# Designing a minibinder for a Burkholderia DUF551 protein

Our target was a DUF551 domain-containing protein from the Burkholderia cepacia complex, represented by this sequence: MKITDDMLTEWRKQFEAEFPMPPDCIWTGNGYSPTRYDAWRAQEYAHMWNGFVAGRRTTPDREAWQPIGTAPKFGDPIDIWGRYGRTPNCVWGKPTYVGGVRWVHEAGYDSNGPVFEIVVDPTHWMPLPTAPTSDKGGAR

We started from this 64-residue minibinder: MRAEFERLFAQFEDEEVRQDFIDRFNELIAEGASDEEFARLRRAVERNARIDQAMQRRLRRARR

Let's look at the site, a mix of strands and loops. The binder's second helix rested against target Phe74 and Lys94. Its third helix ran from the target loop carrying Gly75 and Asp76, across the strands bearing Trp92 and Phe116, to the loop around Asn112.

Every structure and binding effect here was computed, and none was measured in a laboratory. Each variant was made from the best design so far and compared with it.

## Helix 3 and the target's strands

We began with binder Asn48 to Leu, and the computed outcome was negative for binding. Asn48, midway along helix 3, had hydrogen-bonded to the backbone of target Trp92. With leucine, the binder could not be placed reliably. Leucine is similar in size but has no amide, so the missing hydrogen bond was a likely cause.

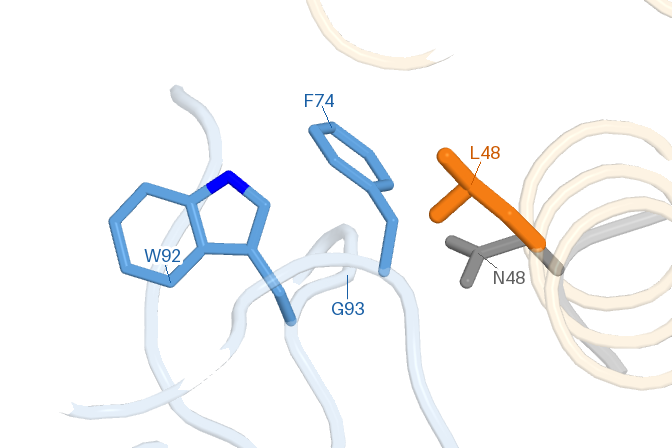
Binder Asn48 to Leu, with the old side chain in gray, the new one in orange, and target Phe74, Trp92 and Gly93 in blue. Each close-up shows one of several predicted models, with close polar atoms joined by dashes; a bond that most other predictions lack is treated as absent in the text.

What binder Glu13 to Gln and Ile51 to Met did to predicted binding was essentially nothing. Position 13, in a loop, made no lasting contact either way. Ile51 had rested on target Lys94 and Phe116, whereas methionine lay against Val91, Gly93 and Phe116. Binder Arg47 gained a hydrogen bond to the backbone of target Gly75, while Asn48 lost its bond to target Trp92. Gains and losses may have cancelled, and we kept the starting design.

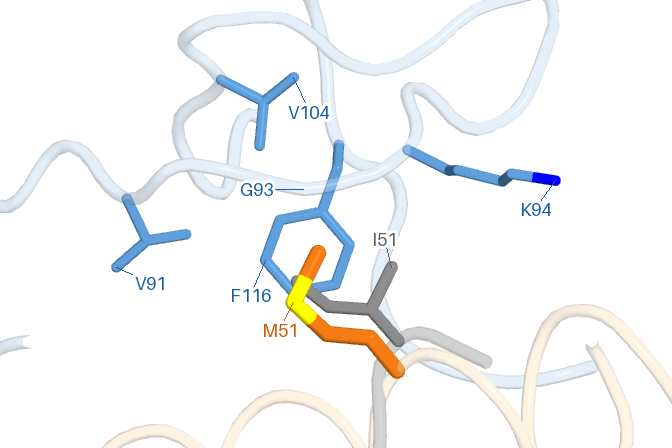
Binder Ile51 to Met, with target Val91, Gly93, Lys94, Val104 and Phe116.

With binder Arg57 to Lys and Arg58 to Val present, the modelled grip stayed about the same. Arg58 had touched target Thr96 and Asn112, formed a salt bridge with Asp110, and hydrogen-bonded to the backbone of Gly113 and Pro114. Valine simply leaned on target Tyr97 and Asn112, while Lys57 met Asn112 more fully than Arg57 had. Shifts elsewhere, including a new salt bridge from binder Arg50 to target Glu106, may have compensated. Neither mutation was kept.

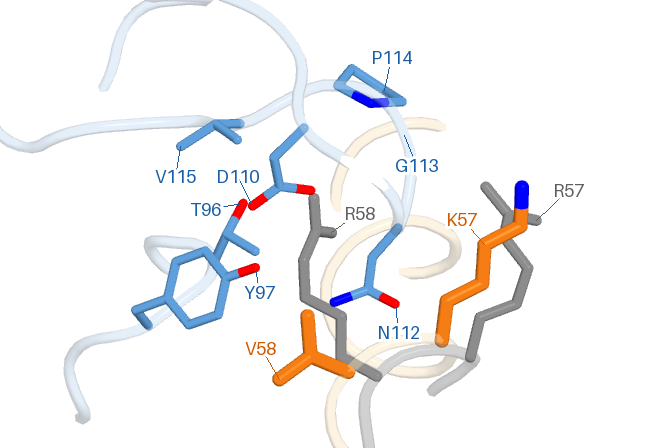
Binder Arg58 to Val and Arg57 to Lys, near target Thr96, Tyr97, Asp110 and Asn112.

Benchmarked against the starting design, binder Asn48 to Arg ranked lower for predicted binding. No dependable complex emerged. Arginine can donate hydrogen bonds, but it was probably too long to meet the backbone of target Trp92 as asparagine had.

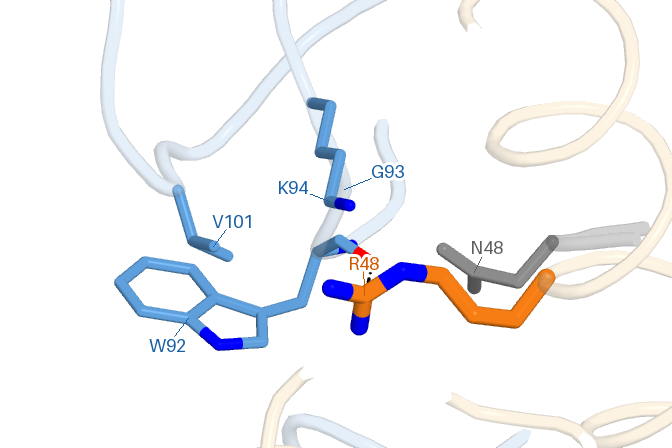
Binder Asn48 to Arg, with target Trp92, Gly93, Lys94 and Val101.

Next came binder Ile51 to Trp, and the computed effect on binding was negative. The binder's position became uncertain, so we can only infer that the bulky indole did not fit where isoleucine had met target Lys94 and Phe116.

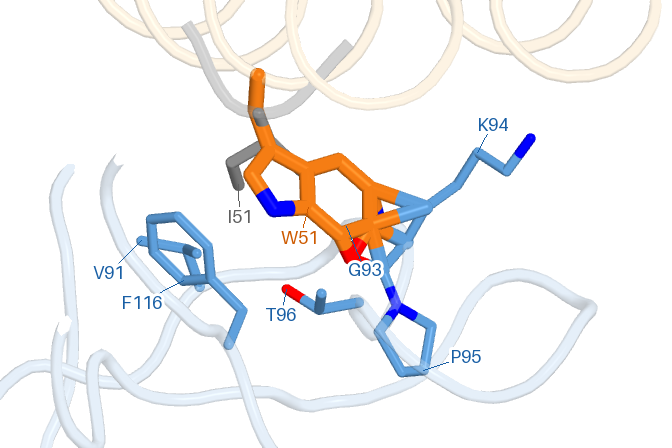
Binder Ile51 to Trp, among target Val91, Gly93, Lys94, Thr96 and Phe116.

What binder Arg47 to Glu and Asn48 to Asp did to predicted binding was reduce it sharply. The original residues had engaged target Pro77 and the Trp92 backbone, and the variant found no convincing placement. Two carboxylates near target Asp76 may have been repelled, though we cannot divide the blame between them. The starting design still stood.

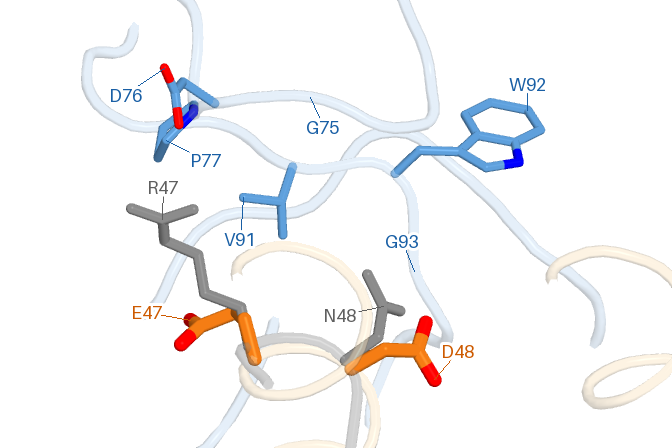
Binder Arg47 to Glu and Asn48 to Asp, overlaid on the earlier design's pose, with target Asp76, Pro77, Val91 and Trp92.

## The margins of the interface

With binder Ala49 to Leu and Arg61 to Ala in place, the predicted hold tightened. Position 49 had no persistent target contact before or after. Arg61, near the end of helix 3, had hydrogen-bonded to target Asn112, which alanine only grazed. Meanwhile, binder Arg57 settled against that asparagine, and binder Glu16 gained a salt bridge to target Lys94. Leucine and alanine both suit helices, and the benefit may have been indirect. Both mutations were carried forward.

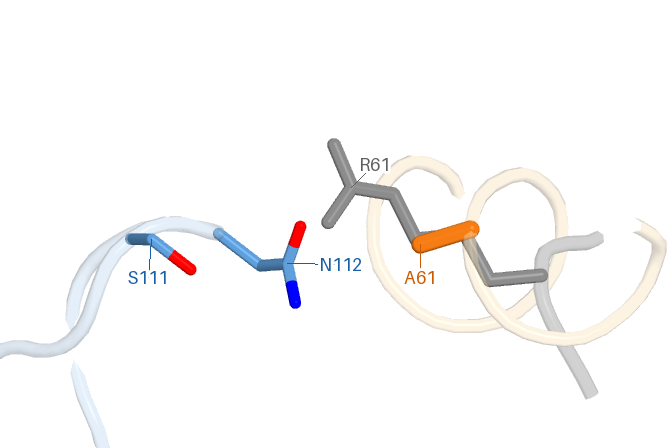
Binder Arg61 to Ala, beside target Ser111 and Asn112.

Against this new best design, binder Glu46 to Leu ranked higher for computed binding. Neither side chain at this helix 3 position consistently reached the target, so the contacts did not explain the gain. We kept Leu46 as well.

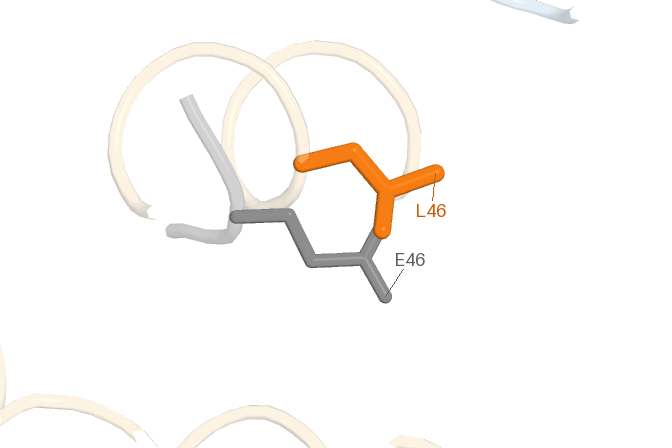
Binder Glu46 to Leu, with no target residue near enough to draw.

## Around target Asp76, Val91 and Phe116

We then took binder Arg47 to Tyr, Arg50 to Trp and Arg57 to Asn together, and the computed outcome was positive for binding. By now Arg47 had been pairing with target Asp76 and touching Pro77, whereas tyrosine lay on Val91. Arg50 had made a salt bridge to target Glu106 and a hydrogen bond to Tyr109, whereas tryptophan spread across Glu106, Pro114 and Phe116. Position 57 let go of target Asn112, and binder Arg58 gained a hydrogen bond to target Tyr97.

Aromatic rings plausibly suited the nonpolar parts of this surface, but no single mutation could claim the gain. All three entered the best design so far.

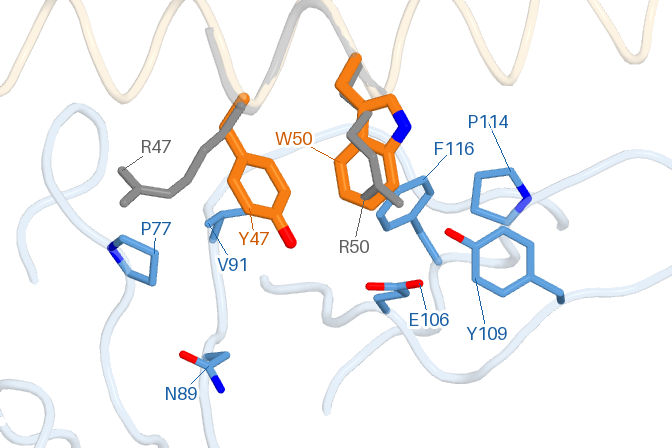
Binder Arg47 to Tyr and Arg50 to Trp, with target Pro77, Val91, Glu106, Tyr109, Pro114 and Phe116.

The effect of binder Arg43 to Lys on predicted binding was to reduce it. Arg43, earlier in helix 3, had formed a salt bridge with target Asp76, which lysine scarcely reached. Since the charge was unchanged, arginine's length and broad guanidinium group probably mattered. Arg43 stayed.

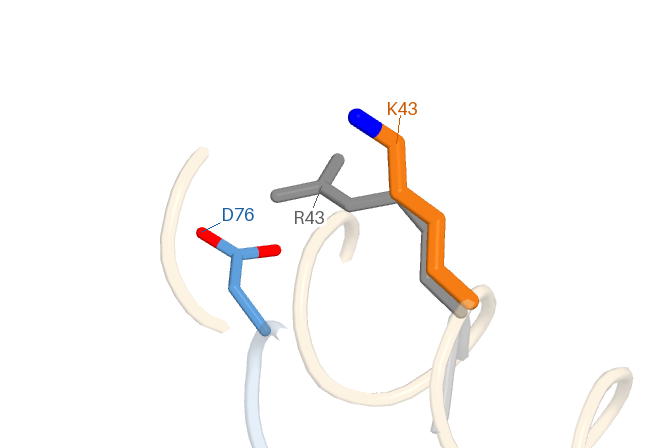
Binder Arg43 to Lys, opposite target Asp76.

With binder Trp50 to Arg, the modelled hold remained about level. Arginine exchanged the ring's packing against target Glu106, Pro114 and Phe116 for a salt bridge to Glu106. Binder Tyr47 now reached target Phe116, while Arg58 lost its bond to target Tyr97. Apparently either packing or charge pairing could serve here, so tryptophan was not essential to the earlier gain. A tie left Trp50 in place.

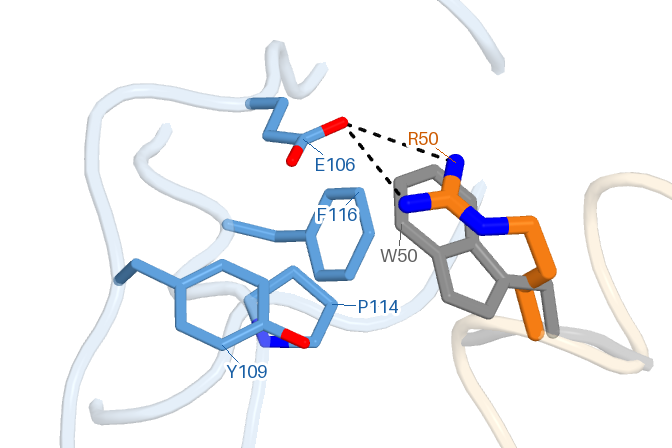
Binder Trp50 to Arg, with target Glu106, Tyr109, Pro114 and Phe116.

Benchmarked against the best design so far, binder Ile51 to Trp, now among different neighbours, ranked far lower for predicted binding. Isoleucine had still been sitting against target Lys94 and Phe116, and tryptophan again gave no trustworthy complex. That strengthened the inference that space here was limited.

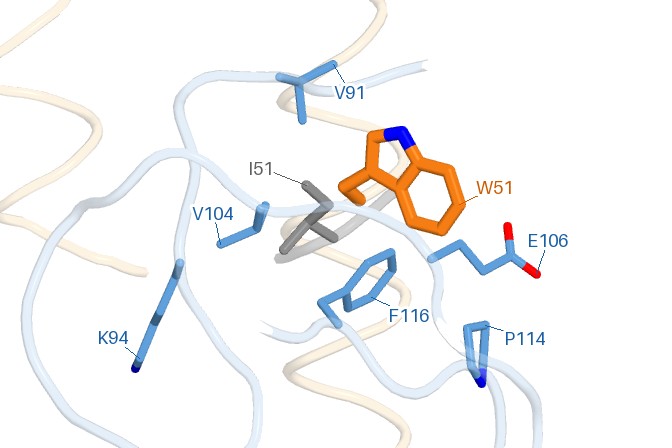
Binder Ile51 to Trp, with target Val91, Lys94, Val104 and Phe116.

## The Phe74 loop and across the strands

For binder Val17 to Ile, Arg24 to Ala and Ala44 to Asn, the computed outcome was strongly negative for binding. In helix 2, position 17 moved from target Lys94 to Val101, while position 24 still touched target Phe74. In helix 3, Asn44 kept alanine's contacts with target Phe74 and Gly75 and added a hydrogen bond to the Gly75 backbone.

Farther along, binder Trp50 lost target Glu106, and binder Met55 lost target Thr96, although new packing appeared elsewhere. Perhaps the helices had shifted, but the contacts did not clearly account for so large a drop. We kept none of these mutations.

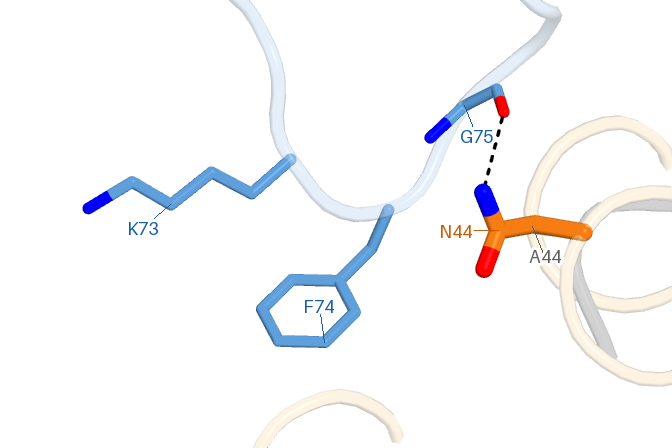
Binder Ala44 to Asn, beside target Lys73, Phe74 and Gly75.

What binder Trp50 to Arg and Ile51 to Met did to predicted binding was weaken it greatly. Arg50 again paired with target Glu106, while methionine retained target Lys94 and Phe116 and added Gly93 and Val104. Remember that Arg50 alone had been about neutral, which points to methionine as the liability in this setting. Despite its wider reach, the flexible chain may have fitted less well than compact, branched isoleucine.

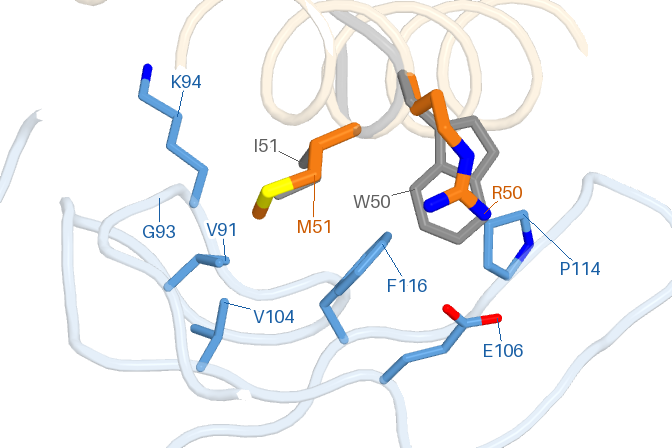
Binder Ile51 to Met and Trp50 to Arg, with target Gly93, Lys94, Val104, Glu106 and Phe116.

With binder Arg43 to Trp and Arg58 to Tyr present, the expected hold loosened greatly. These arginines had paired with target Asp76 and Asp110 at opposite ends of the site, and the variant could not be positioned with any certainty. Neither ring can form a salt bridge, and both are bulky. Since valine had been tolerated at 58 in an earlier pair, losing that arginine's charge was unlikely to be the whole explanation.

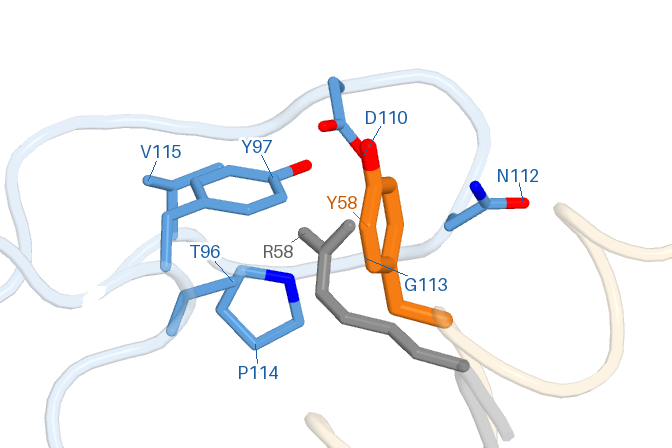
Binder Arg58 to Tyr, overlaid on the earlier design's pose, with target Thr96, Tyr97, Asp110 and Asn112.

Set against the same best design, binder Tyr47 to Arg, Trp50 to Arg and Ile51 to Met ranked far lower for computed binding. Arg47 kept tyrosine's contact with target Val91 and added Pro77, but Arg50 found no regular partner to replace tryptophan's packing. Met51 lay on target Val91, Gly93 and Phe116, leaving Lys94, and binder Arg58 lost its bond to target Tyr97. The mutations at 50 and 51 had already fared badly together, so this told us little about position 47.

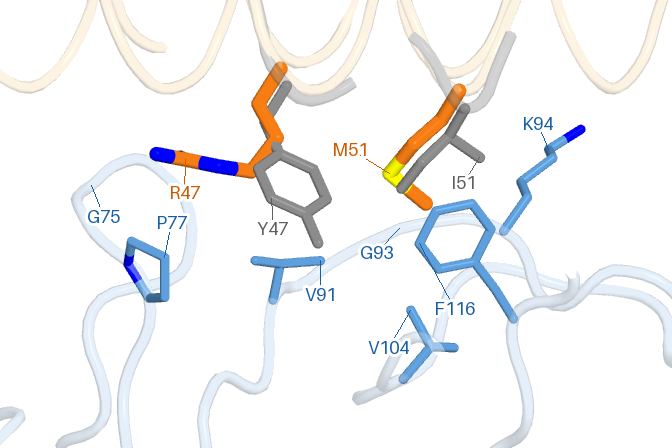
Binder Ile51 to Met and Tyr47 to Arg, with target Pro77, Val91, Gly93, Lys94 and Phe116.

For binder Ile51 to Met and Ala54 to Met, the computed result was negative for binding. Met51 again traded target Lys94 for Val91 and Gly93 while keeping Phe116. Position 54 touched target Pro114 either way, and binder Trp50 lost contact with target Glu106. Two longer side chains may have crowded this patch, though their effects could not be separated.

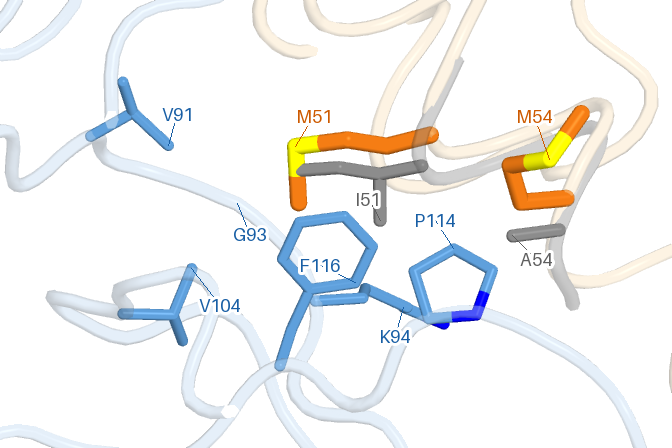
Binder Ile51 to Met and Ala54 to Met, with target Val91, Gly93, Lys94, Pro114 and Phe116.

## The whole interface

The best design overall carried binder Glu46 to Leu, Arg47 to Tyr, Ala49 to Leu, Arg50 to Trp, Arg57 to Asn and Arg61 to Ala. It ranked far above the start for predicted binding, and its interface was modelled with confidence.

Here is its sequence: MRAEFERLFAQFEDEEVRQDFIDRFNELIAEGASDEEFARLRRAVLYNLWIDQAMQNRLRAARR

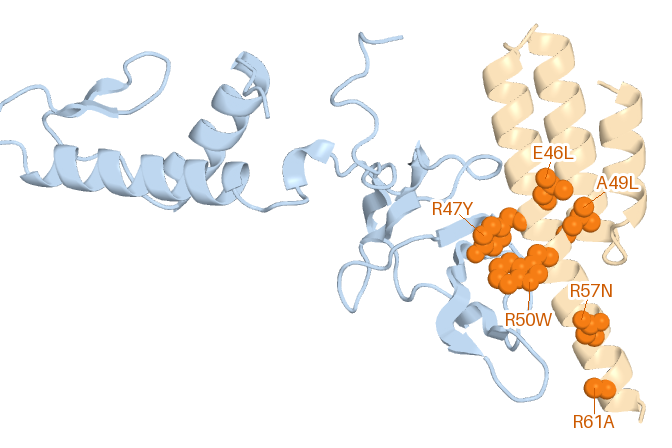
The final complex, with the target in pale blue, the binder in pale orange, and side chains that differ from the start as orange spheres.

So what did this target want? At the centre, the predictions favored a short, neutral amide at binder position 48, facing the backbone of target Trp92, and isoleucine at 51, against target Lys94 and Phe116. They preferred arginine to lysine at 43, opposite target Asp76. Binder Tyr47 covered target Val91, although its contribution was never isolated, and position 50 accepted tryptophan or arginine near target Glu106. Binder Arg58 bonded extensively to the target's Asp110 loop, yet had been replaceable in one combination.

Around that centre, the favored design kept small alanines at 44 and 54, with binder Asp20, Phe21 and Arg24 on target Phe74, and binder Asp14, Glu16 and Val17 around target Lys94. Away from the interface, leucine was favored over glutamate at 46.

The predictions argued against leucine or arginine at binder position 48, an acidic pair at 47 and 48, aromatic rings at 43 and 58 together, and the combined changes at 17, 24 and 44. At 51, they disfavored tryptophan in both settings and tolerated methionine only in an early combination, leaving isoleucine as the safest choice.